User: My target is a DUF3284 domain-containing protein from Streptococcus, possibly just one domain of it.

Target sequence: MEVSERFAGCASNVYQTLLDLFKQDYQESTGKKIVDSQIRNGLHYQKKFGKRNENSVRVTVGEMISNHQYSVAISSNRGVQWLTYLCEDTGINEVRITYLEEYLPEGKLNGWNYKFMLPFMKKNLEKRMRLQIRKLAEFAKNKEVQ

My starting design, a 71-residue minibinder: MKEELLRLAELLFIIFGEPFSDDEDIEEANYLFDKIVESFIKNGKNLEELRNALDYAADEVIKKKGFYKFI

Co-folded model of the target and the binder:
């Protein structure tokens, strides 16, 4: 699934915002700080979730291209989900943000009317994805000094 | 029924959109779906009305979740 939209801003600021959000989550999950140079392909950590932190997933950094590509995988016993942001300067103070989401399910998702529900969920997943890139653009813009 | 629709929508986002679901999430989603379908049939409502109710519930979940999927 893919969404793409143009915003005021620049690719370097959007990319840096993604790295800052990653560092915040890394610190919340591990108790450790990292710097930008440590965020490279193969870095991973466990992320807990649920009301009592009873569940966990592995976050793994994928291919990173400075000021252009941010990619992570989220792995559980249910499968692997790839998240990719592409940031492309399209003009003076204009950036295109593309968000791609790939889910590689493992396990038993076939137990009920999956085929019936997926089309309506696709619509709502895309709506959520557009909100995500709009919020990212807002965060990147608000971080600009000027 | 609003609470059950909201919970079902939350579970559907987890099951279809995230690798975080477990067997309990799927079992709860099946239970809620069956319960909601039975209620709609009992009240003379059809599948399109169920889909519209779920779409509304999904909108509320999206507003609540924000953009924490950056990670």

What is the site like?

Expert: A helical stretch of the target offers hydrophobic F116, M117, F120 and M121, followed by basic K123, K127 and R128. The binder's three helices lie against it, while its loops reach target strand residues such as F49, Q81 and Y85. All structures and binding changes here are computed, and none has been checked by experiment. Each variant is compared with the template, the best design so far.

User: Binder loop residue F20 rests on target F49 and V57. Classify the effect of F20→N on affinity: enhancing, neutral or detrimental?

Expert: Neutral, by prediction, so the template stays. N20 keeps target F49 and loses V57, suggesting that the ring is dispensable.

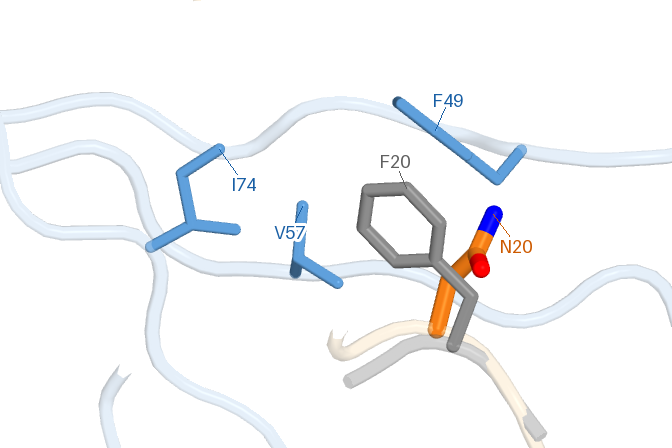
F20→N beside target F49, V57 and I74, with the old side chain gray, the new one orange and target residues blue. Dashes in these pictures mark polar contacts in a single prediction; a bond that most other predictions lack is treated as absent in the text.

User: Does F20→L with F33→W retain less affinity than the template? F20 touches target F49 and V57, and F33, in helix 2, touches F116 and M117.

Expert: No, it is predicted to retain about the same. L20 keeps both partners and W33 adds target N113. Losses elsewhere, including binder D55's salt bridge, may offset that addition.

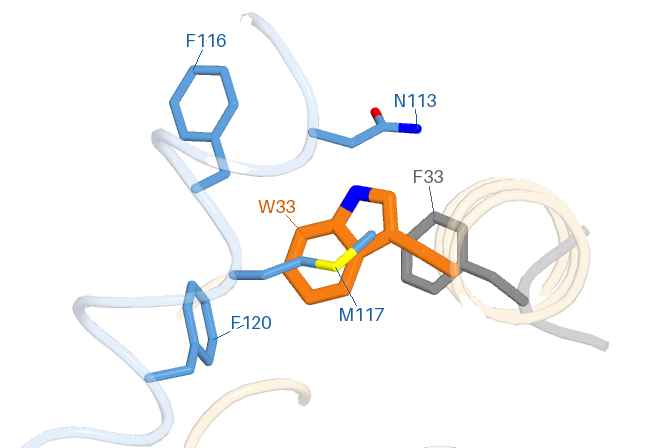
F33→W with target N113, F116, M117 and F120.

User: I'm thinking about I15→W with S21→E. I15, in helix 1, grazes target L109, and loop residue S21 has a backbone hydrogen bond to target R78. Worth it?

Expert: Probably not; binding is predicted to fall. The variant cannot be placed reliably on the target, so contacts cannot explain the drop.

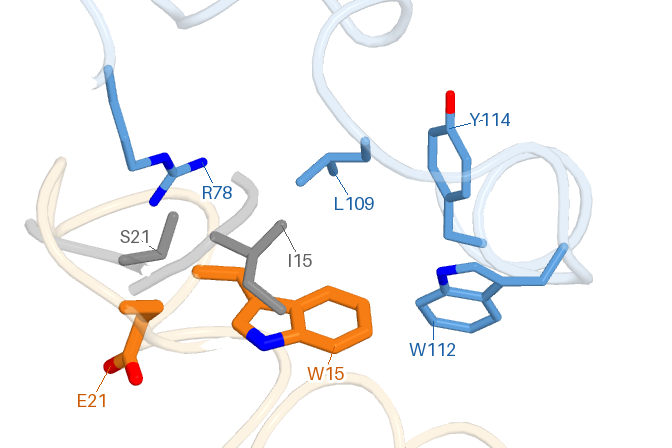
I15→W and S21→E with target R78, L109, W112 and Y114.

User: Does L47→E with D55→S enhance affinity? In helix 3, L47 touches target F116, while D55 forms a salt bridge with K123 and a hydrogen bond with N124.

Expert: No, predicted affinity is comparable. Both new residues only brush the target, while binder R51 settles against target F116. The old contacts appear replaceable.

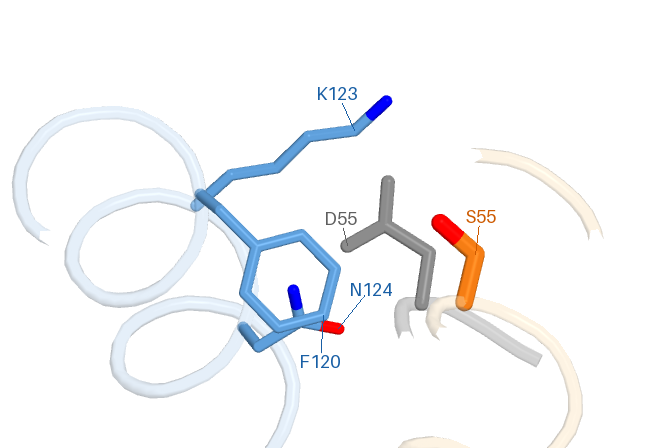
D55→S with target F120, K123 and N124.

User: How would you classify F20→K with D55→K? They replace the ring on target F49 and V57 and the acid paired with target K123.

Expert: Neutral, as modelled. K20 holds target F49, and K55 skims F120. Even a charge reversal is tolerated here, perhaps because an exposed salt bridge gains little over hydration.

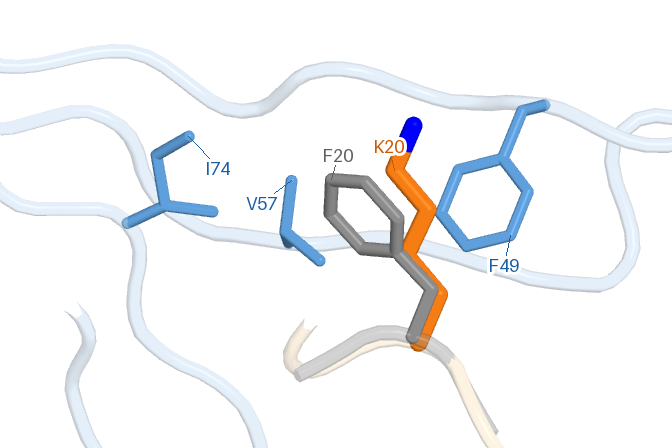
F20→K with target F49, V57 and I74.

User: R51, in helix 3, scarcely reaches target F116 and F120. Does R51→F retain less affinity?

Expert: No, it is predicted to hold more, and it becomes the template. F51 lies against target F116, M117 and F120. An aromatic ring probably covers this oily patch better than a charged arginine can.

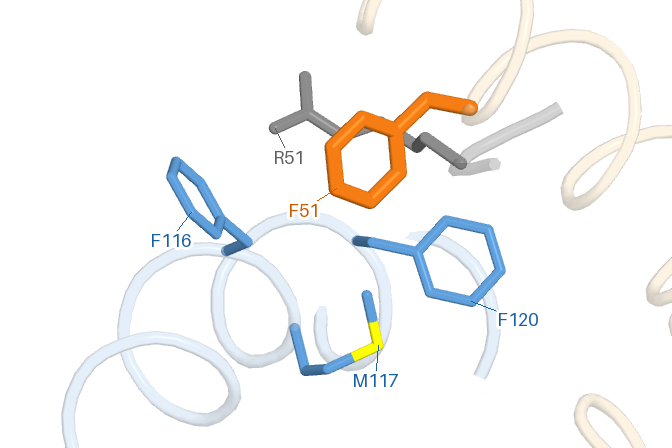
R51→F with target F116, M117 and F120.

User: Is F16→I with V37→K worth it? F16, in helix 1, contacts target L109, Y114, M117, L118 and M121. V37, in helix 2, contacts target W112.

Expert: Probably not; weaker binding is expected. I16 reaches only target M121 and L125, and K37 finds no lasting partner. Lost hydrophobic packing is the likely cause, though either substitution could be responsible.

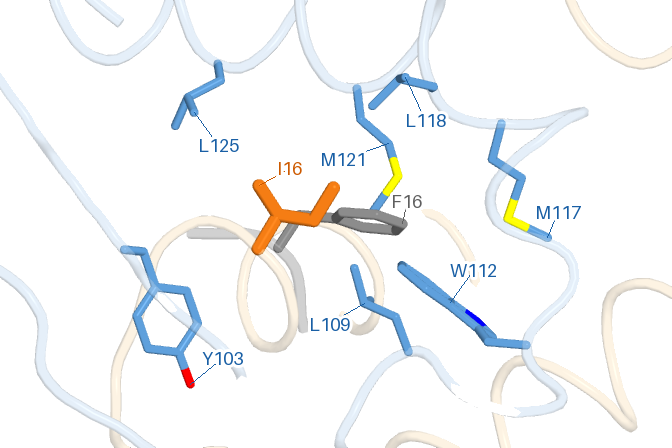
F16→I with target L109, M117, L118, M121 and L125.

User: K69, in the binder's tail, has no stable contact in this template. Does K69→R show enhanced affinity?

Expert: No, it is computed to be comparable. R69 hydrogen-bonds to target Q81 and Y85, touches L83 and Q132, and pairs with E101. Repulsion from nearby target R128 may cancel those gains.

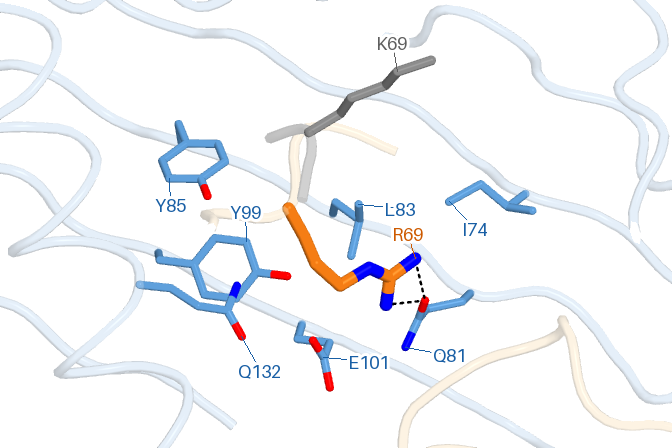
K69→R, with the old binder laid onto the new pose, among target Q81, L83, Y85, E101 and Q132.

User: F13, in helix 1, sits against target M121, N124, L125 and R128. Is F13→I enhancing, neutral or detrimental?

Expert: Detrimental, in the prediction. I13 merely grazes target M121, and binder E18 loses its salt bridge to target R128. The shorter, branched side chain probably cannot fill the ring's space.

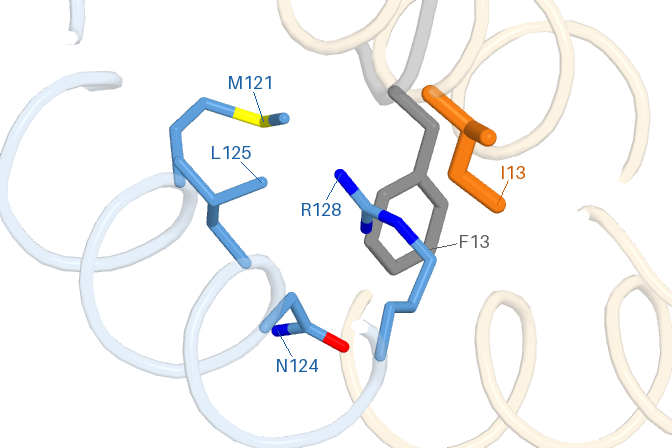
F13→I with target M121, N124, L125 and R128.

User: I62, in helix 3, leans on target K127 and R128. Does I62→L lose affinity?

Expert: No, it gains predicted affinity and is carried forward. L62 contacts target R128 and L131, and binder Y68 also reaches L131. Leucine's shape may fit better, although contacts lost elsewhere make the explanation uncertain.

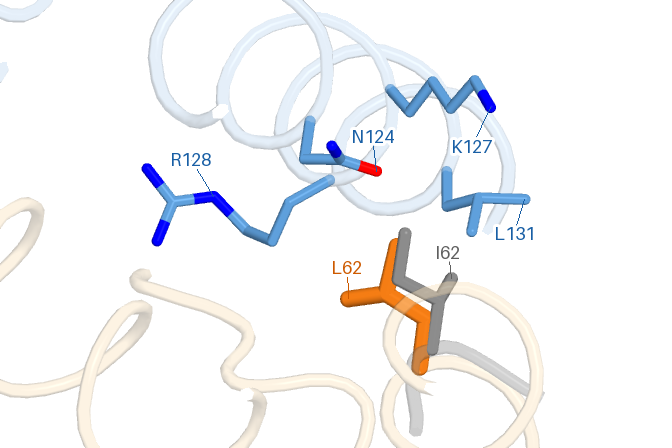
I62→L with target K127, R128 and L131.

User: I'm considering A58→L with D59→K in helix 3. A58 lightly touches target F120 and N124, and D59 forms a salt bridge with K127. Worth it?

Expert: Probably not; modelled binding drops. L58 contacts target F120, M121 and N124, but the salt bridges to target K127 and K123 vanish, and binder F51 leaves target F116. Crowding, charge reversal or both could be the cause.

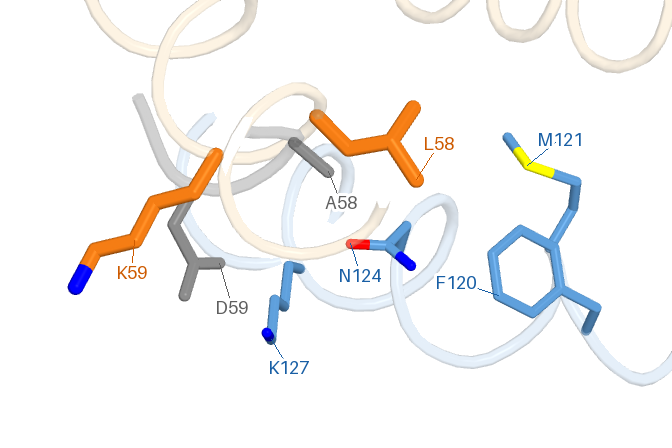
A58→L and D59→K with target F120, M121, N124 and K127.

User: Does F20→N with N30→K improve on the template? F20 still touches target F49 and V57, and N30, in helix 2, hydrogen-bonds to target N113.

Expert: Yes, predicted affinity is enhanced, and both join the template. N20 keeps target F49, while binder K30, L12 and A29 gain contact with target W112. Lysine's long carbon chain can lie along a tryptophan ring. F20→N alone is neutral, which hints at K30, but that comparison uses an earlier template.

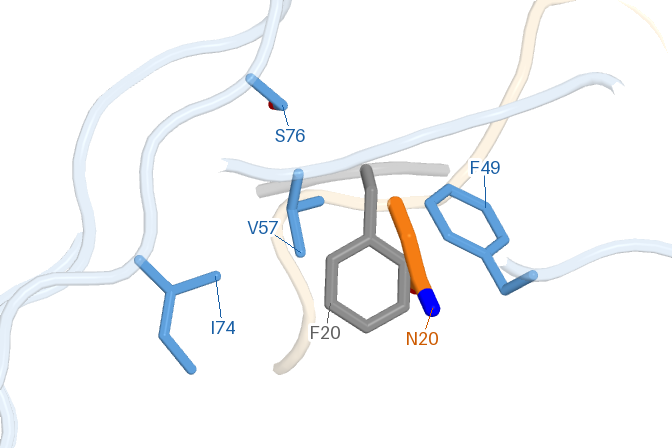
F20→N with target F49, V57, I74 and S76.

User: Binder L62 now touches target K127, R128 and L131. Classify L62→F.

Expert: Strongly detrimental, by prediction. F62 keeps target R128 and L131 but loses K127, and binder F67 loses its backbone hydrogen bond to R128. These modest changes hardly explain so large a drop, though the ring may be too bulky.

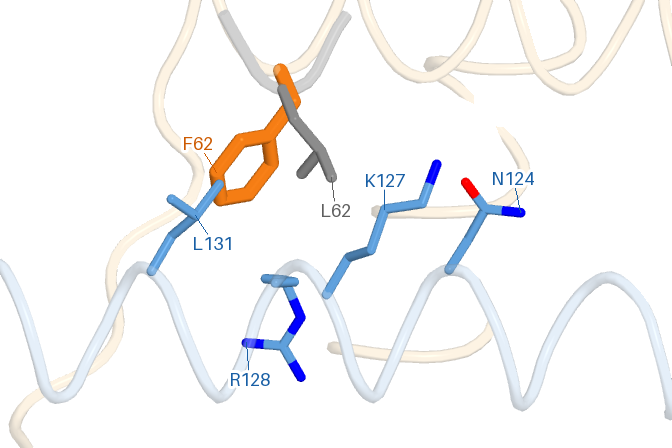
L62→F with target K127, R128 and L131.

User: The binder's terminal I71 contacts target F22, D25 and V59. Does I71→V retain less affinity?

Expert: No, about the same is expected, so I71 stays. V71 loses target V59 but keeps F22 and D25, and binder F70 picks up target Y85. A slightly smaller hydrophobic residue seems adequate.

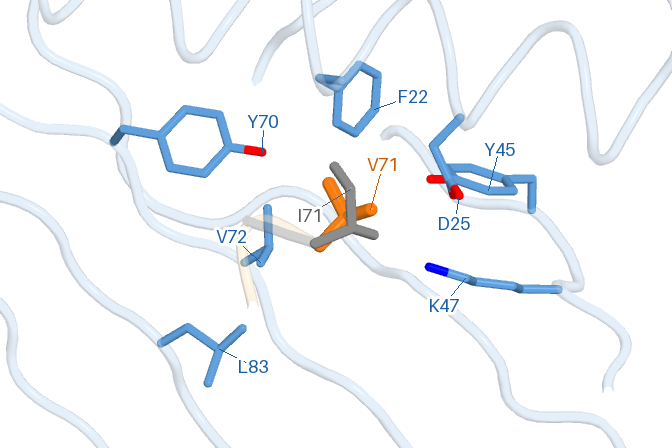
I71→V with target F22, D25, K47 and Y70.

User: Is L12→Q with K69→M worthwhile? L12, in helix 1, touches target W112, M117, F120 and M121. K69 now hydrogen-bonds to target Q81, Y85 and Q132, touches L83 and lies near R128.

Expert: Probably not; binding is predicted to fall sharply. Q12 contacts only target F120 and N124, and M69 only L21. A polar amide on the hydrophobic patch and the loss of the tail's hydrogen bonds could both hurt, but their effects cannot be separated.

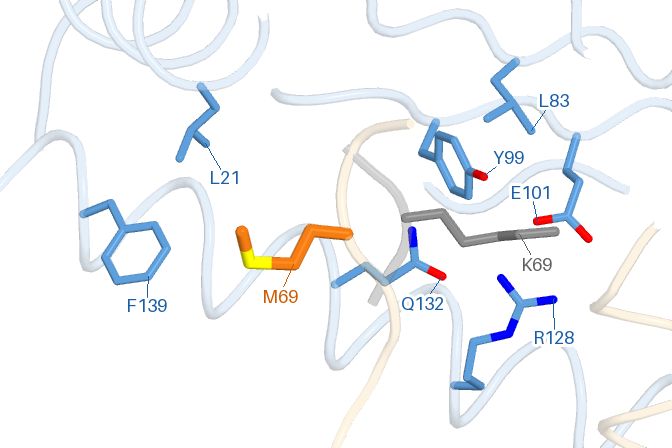
K69→M with target L21, L83, E101, R128 and Q132.

User: Does E18→T with Y56→A enhance affinity? Loop residue E18 brushes target Q81 and Y103, and Y56, in helix 3, has no persistent target contact.

Expert: Yes, computed affinity rises, making this the template. T18 forms a backbone hydrogen bond to target Y103, binder F13 gains target M121, and A56 stays off the interface. Threonine may settle the loop, though an indirect contribution from A56 is possible.

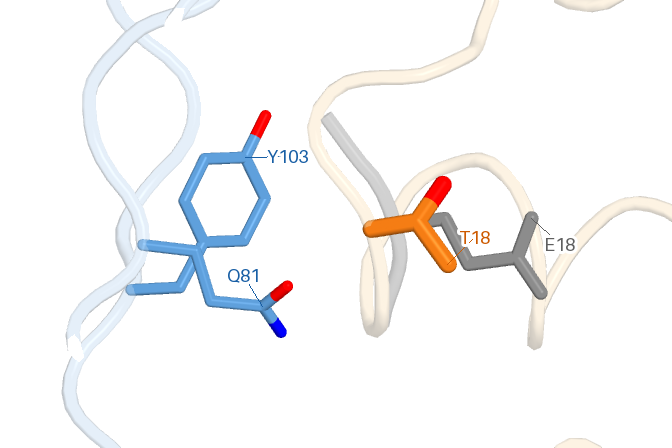
E18→T with target Q81 and Y103.

User: With binder T18 bonded to target Y103, how would you classify T18→V?

Expert: Detrimental, as modelled. V18 loses the bond and hardly meets target Y103, while binder F13 and F16 lose some packing. Valine is close to threonine in size, so the hydroxyl may help shape the loop for that backbone bond.

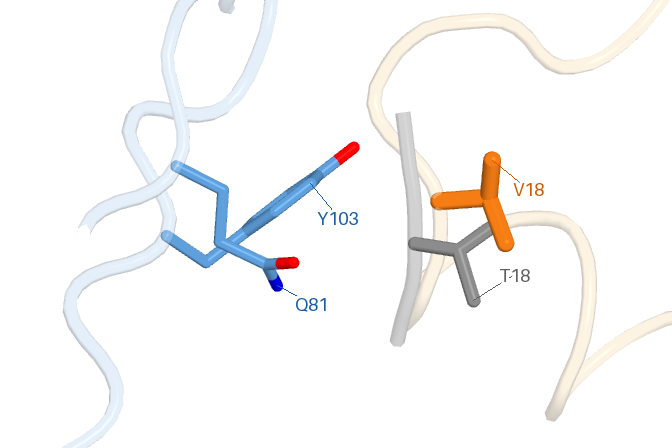
T18→V with target Q81 and Y103.

User: Does L12→M with I71→H retain less affinity? L12 touches target W112, M117, F120 and M121, and I71 touches target F22, D25 and V59.

Expert: Yes, less is predicted. M12 loses target F120. H71 trades target V59 for L21 and a backbone hydrogen bond to K47. Flexible methionine or the more polar histidine may fit less well, but neither is tested alone.

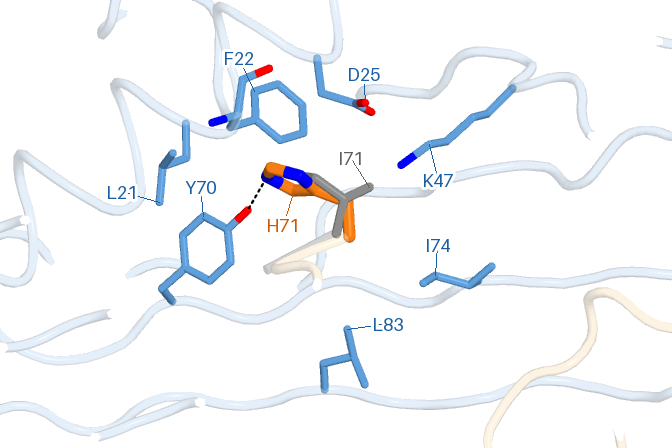
I71→H with target L21, F22, D25 and K47.

User: I'm thinking about F13→L, where the binder's ring now meets target M121, N124 and L125. Worth it?

Expert: Probably not; binding is expected to weaken. L13 keeps target M121 and N124 but misses L125, and the binder's tail loses contacts too. Like isoleucine, leucine seems to lack the ring's reach.

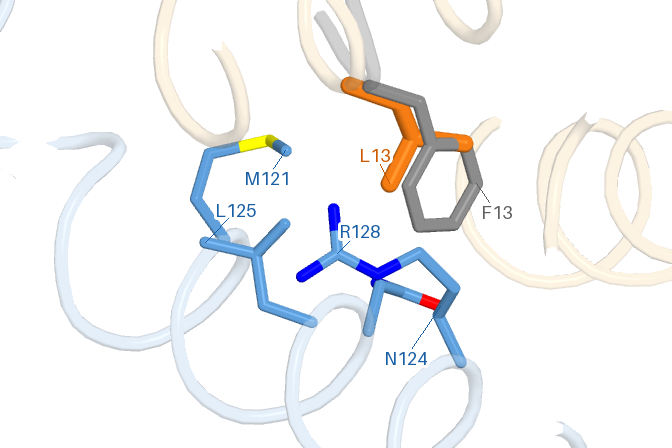
F13→L with target M121, N124, L125 and R128.

User: Which design comes out best overall?

Expert: The template carrying E18→T, F20→N, N30→K, R51→F, Y56→A and I62→L. It is predicted to bind far better than the start, with a confidently modelled interface.

Its sequence: MKEELLRLAELLFIIFGTPNSDDEDIEEAKYLFDKIVESFIKNGKNLEELFNALDAAADEVLKKKGFYKFI

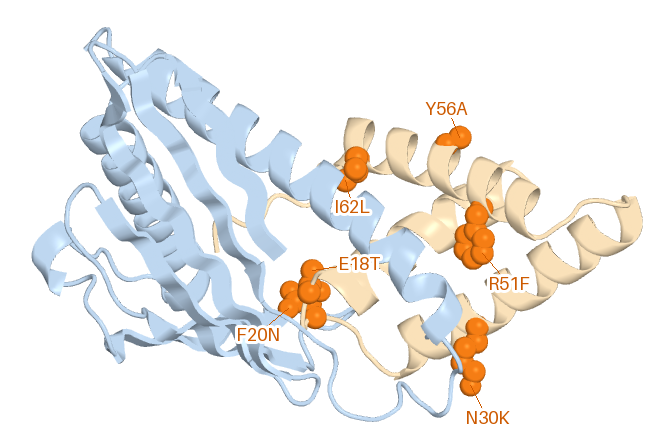
The whole final complex, with the target pale blue, the binder pale orange and side chains that differ from the start as orange spheres.

User: What does this target want from a binder?

Expert: The predictions favor hydrophobic cover over target W112 through L125, supplied by binder L12, F13, F16, F33 and F51. The clearest preferences are phenylalanine at 13 and 51, and leucine at 62 beside target R128 and L131. They also favor threonine at 18, near target Y103, and possibly lysine at 30, against target W112. In the binder's tail, K69 supplies hydrogen bonds, while F70 and an aliphatic residue at 71 meet target L21 and F22.

Binder positions 20 and 55 appear tolerant. The predictions argue against aliphatic replacements at 13, phenylalanine at 62 and valine at 18. Less certainly, because the evidence comes from paired substitutions, they discourage making 12 polar, shrinking 16, enlarging 15 or 58, reversing the charge at 59, and removing the polar tip at 69.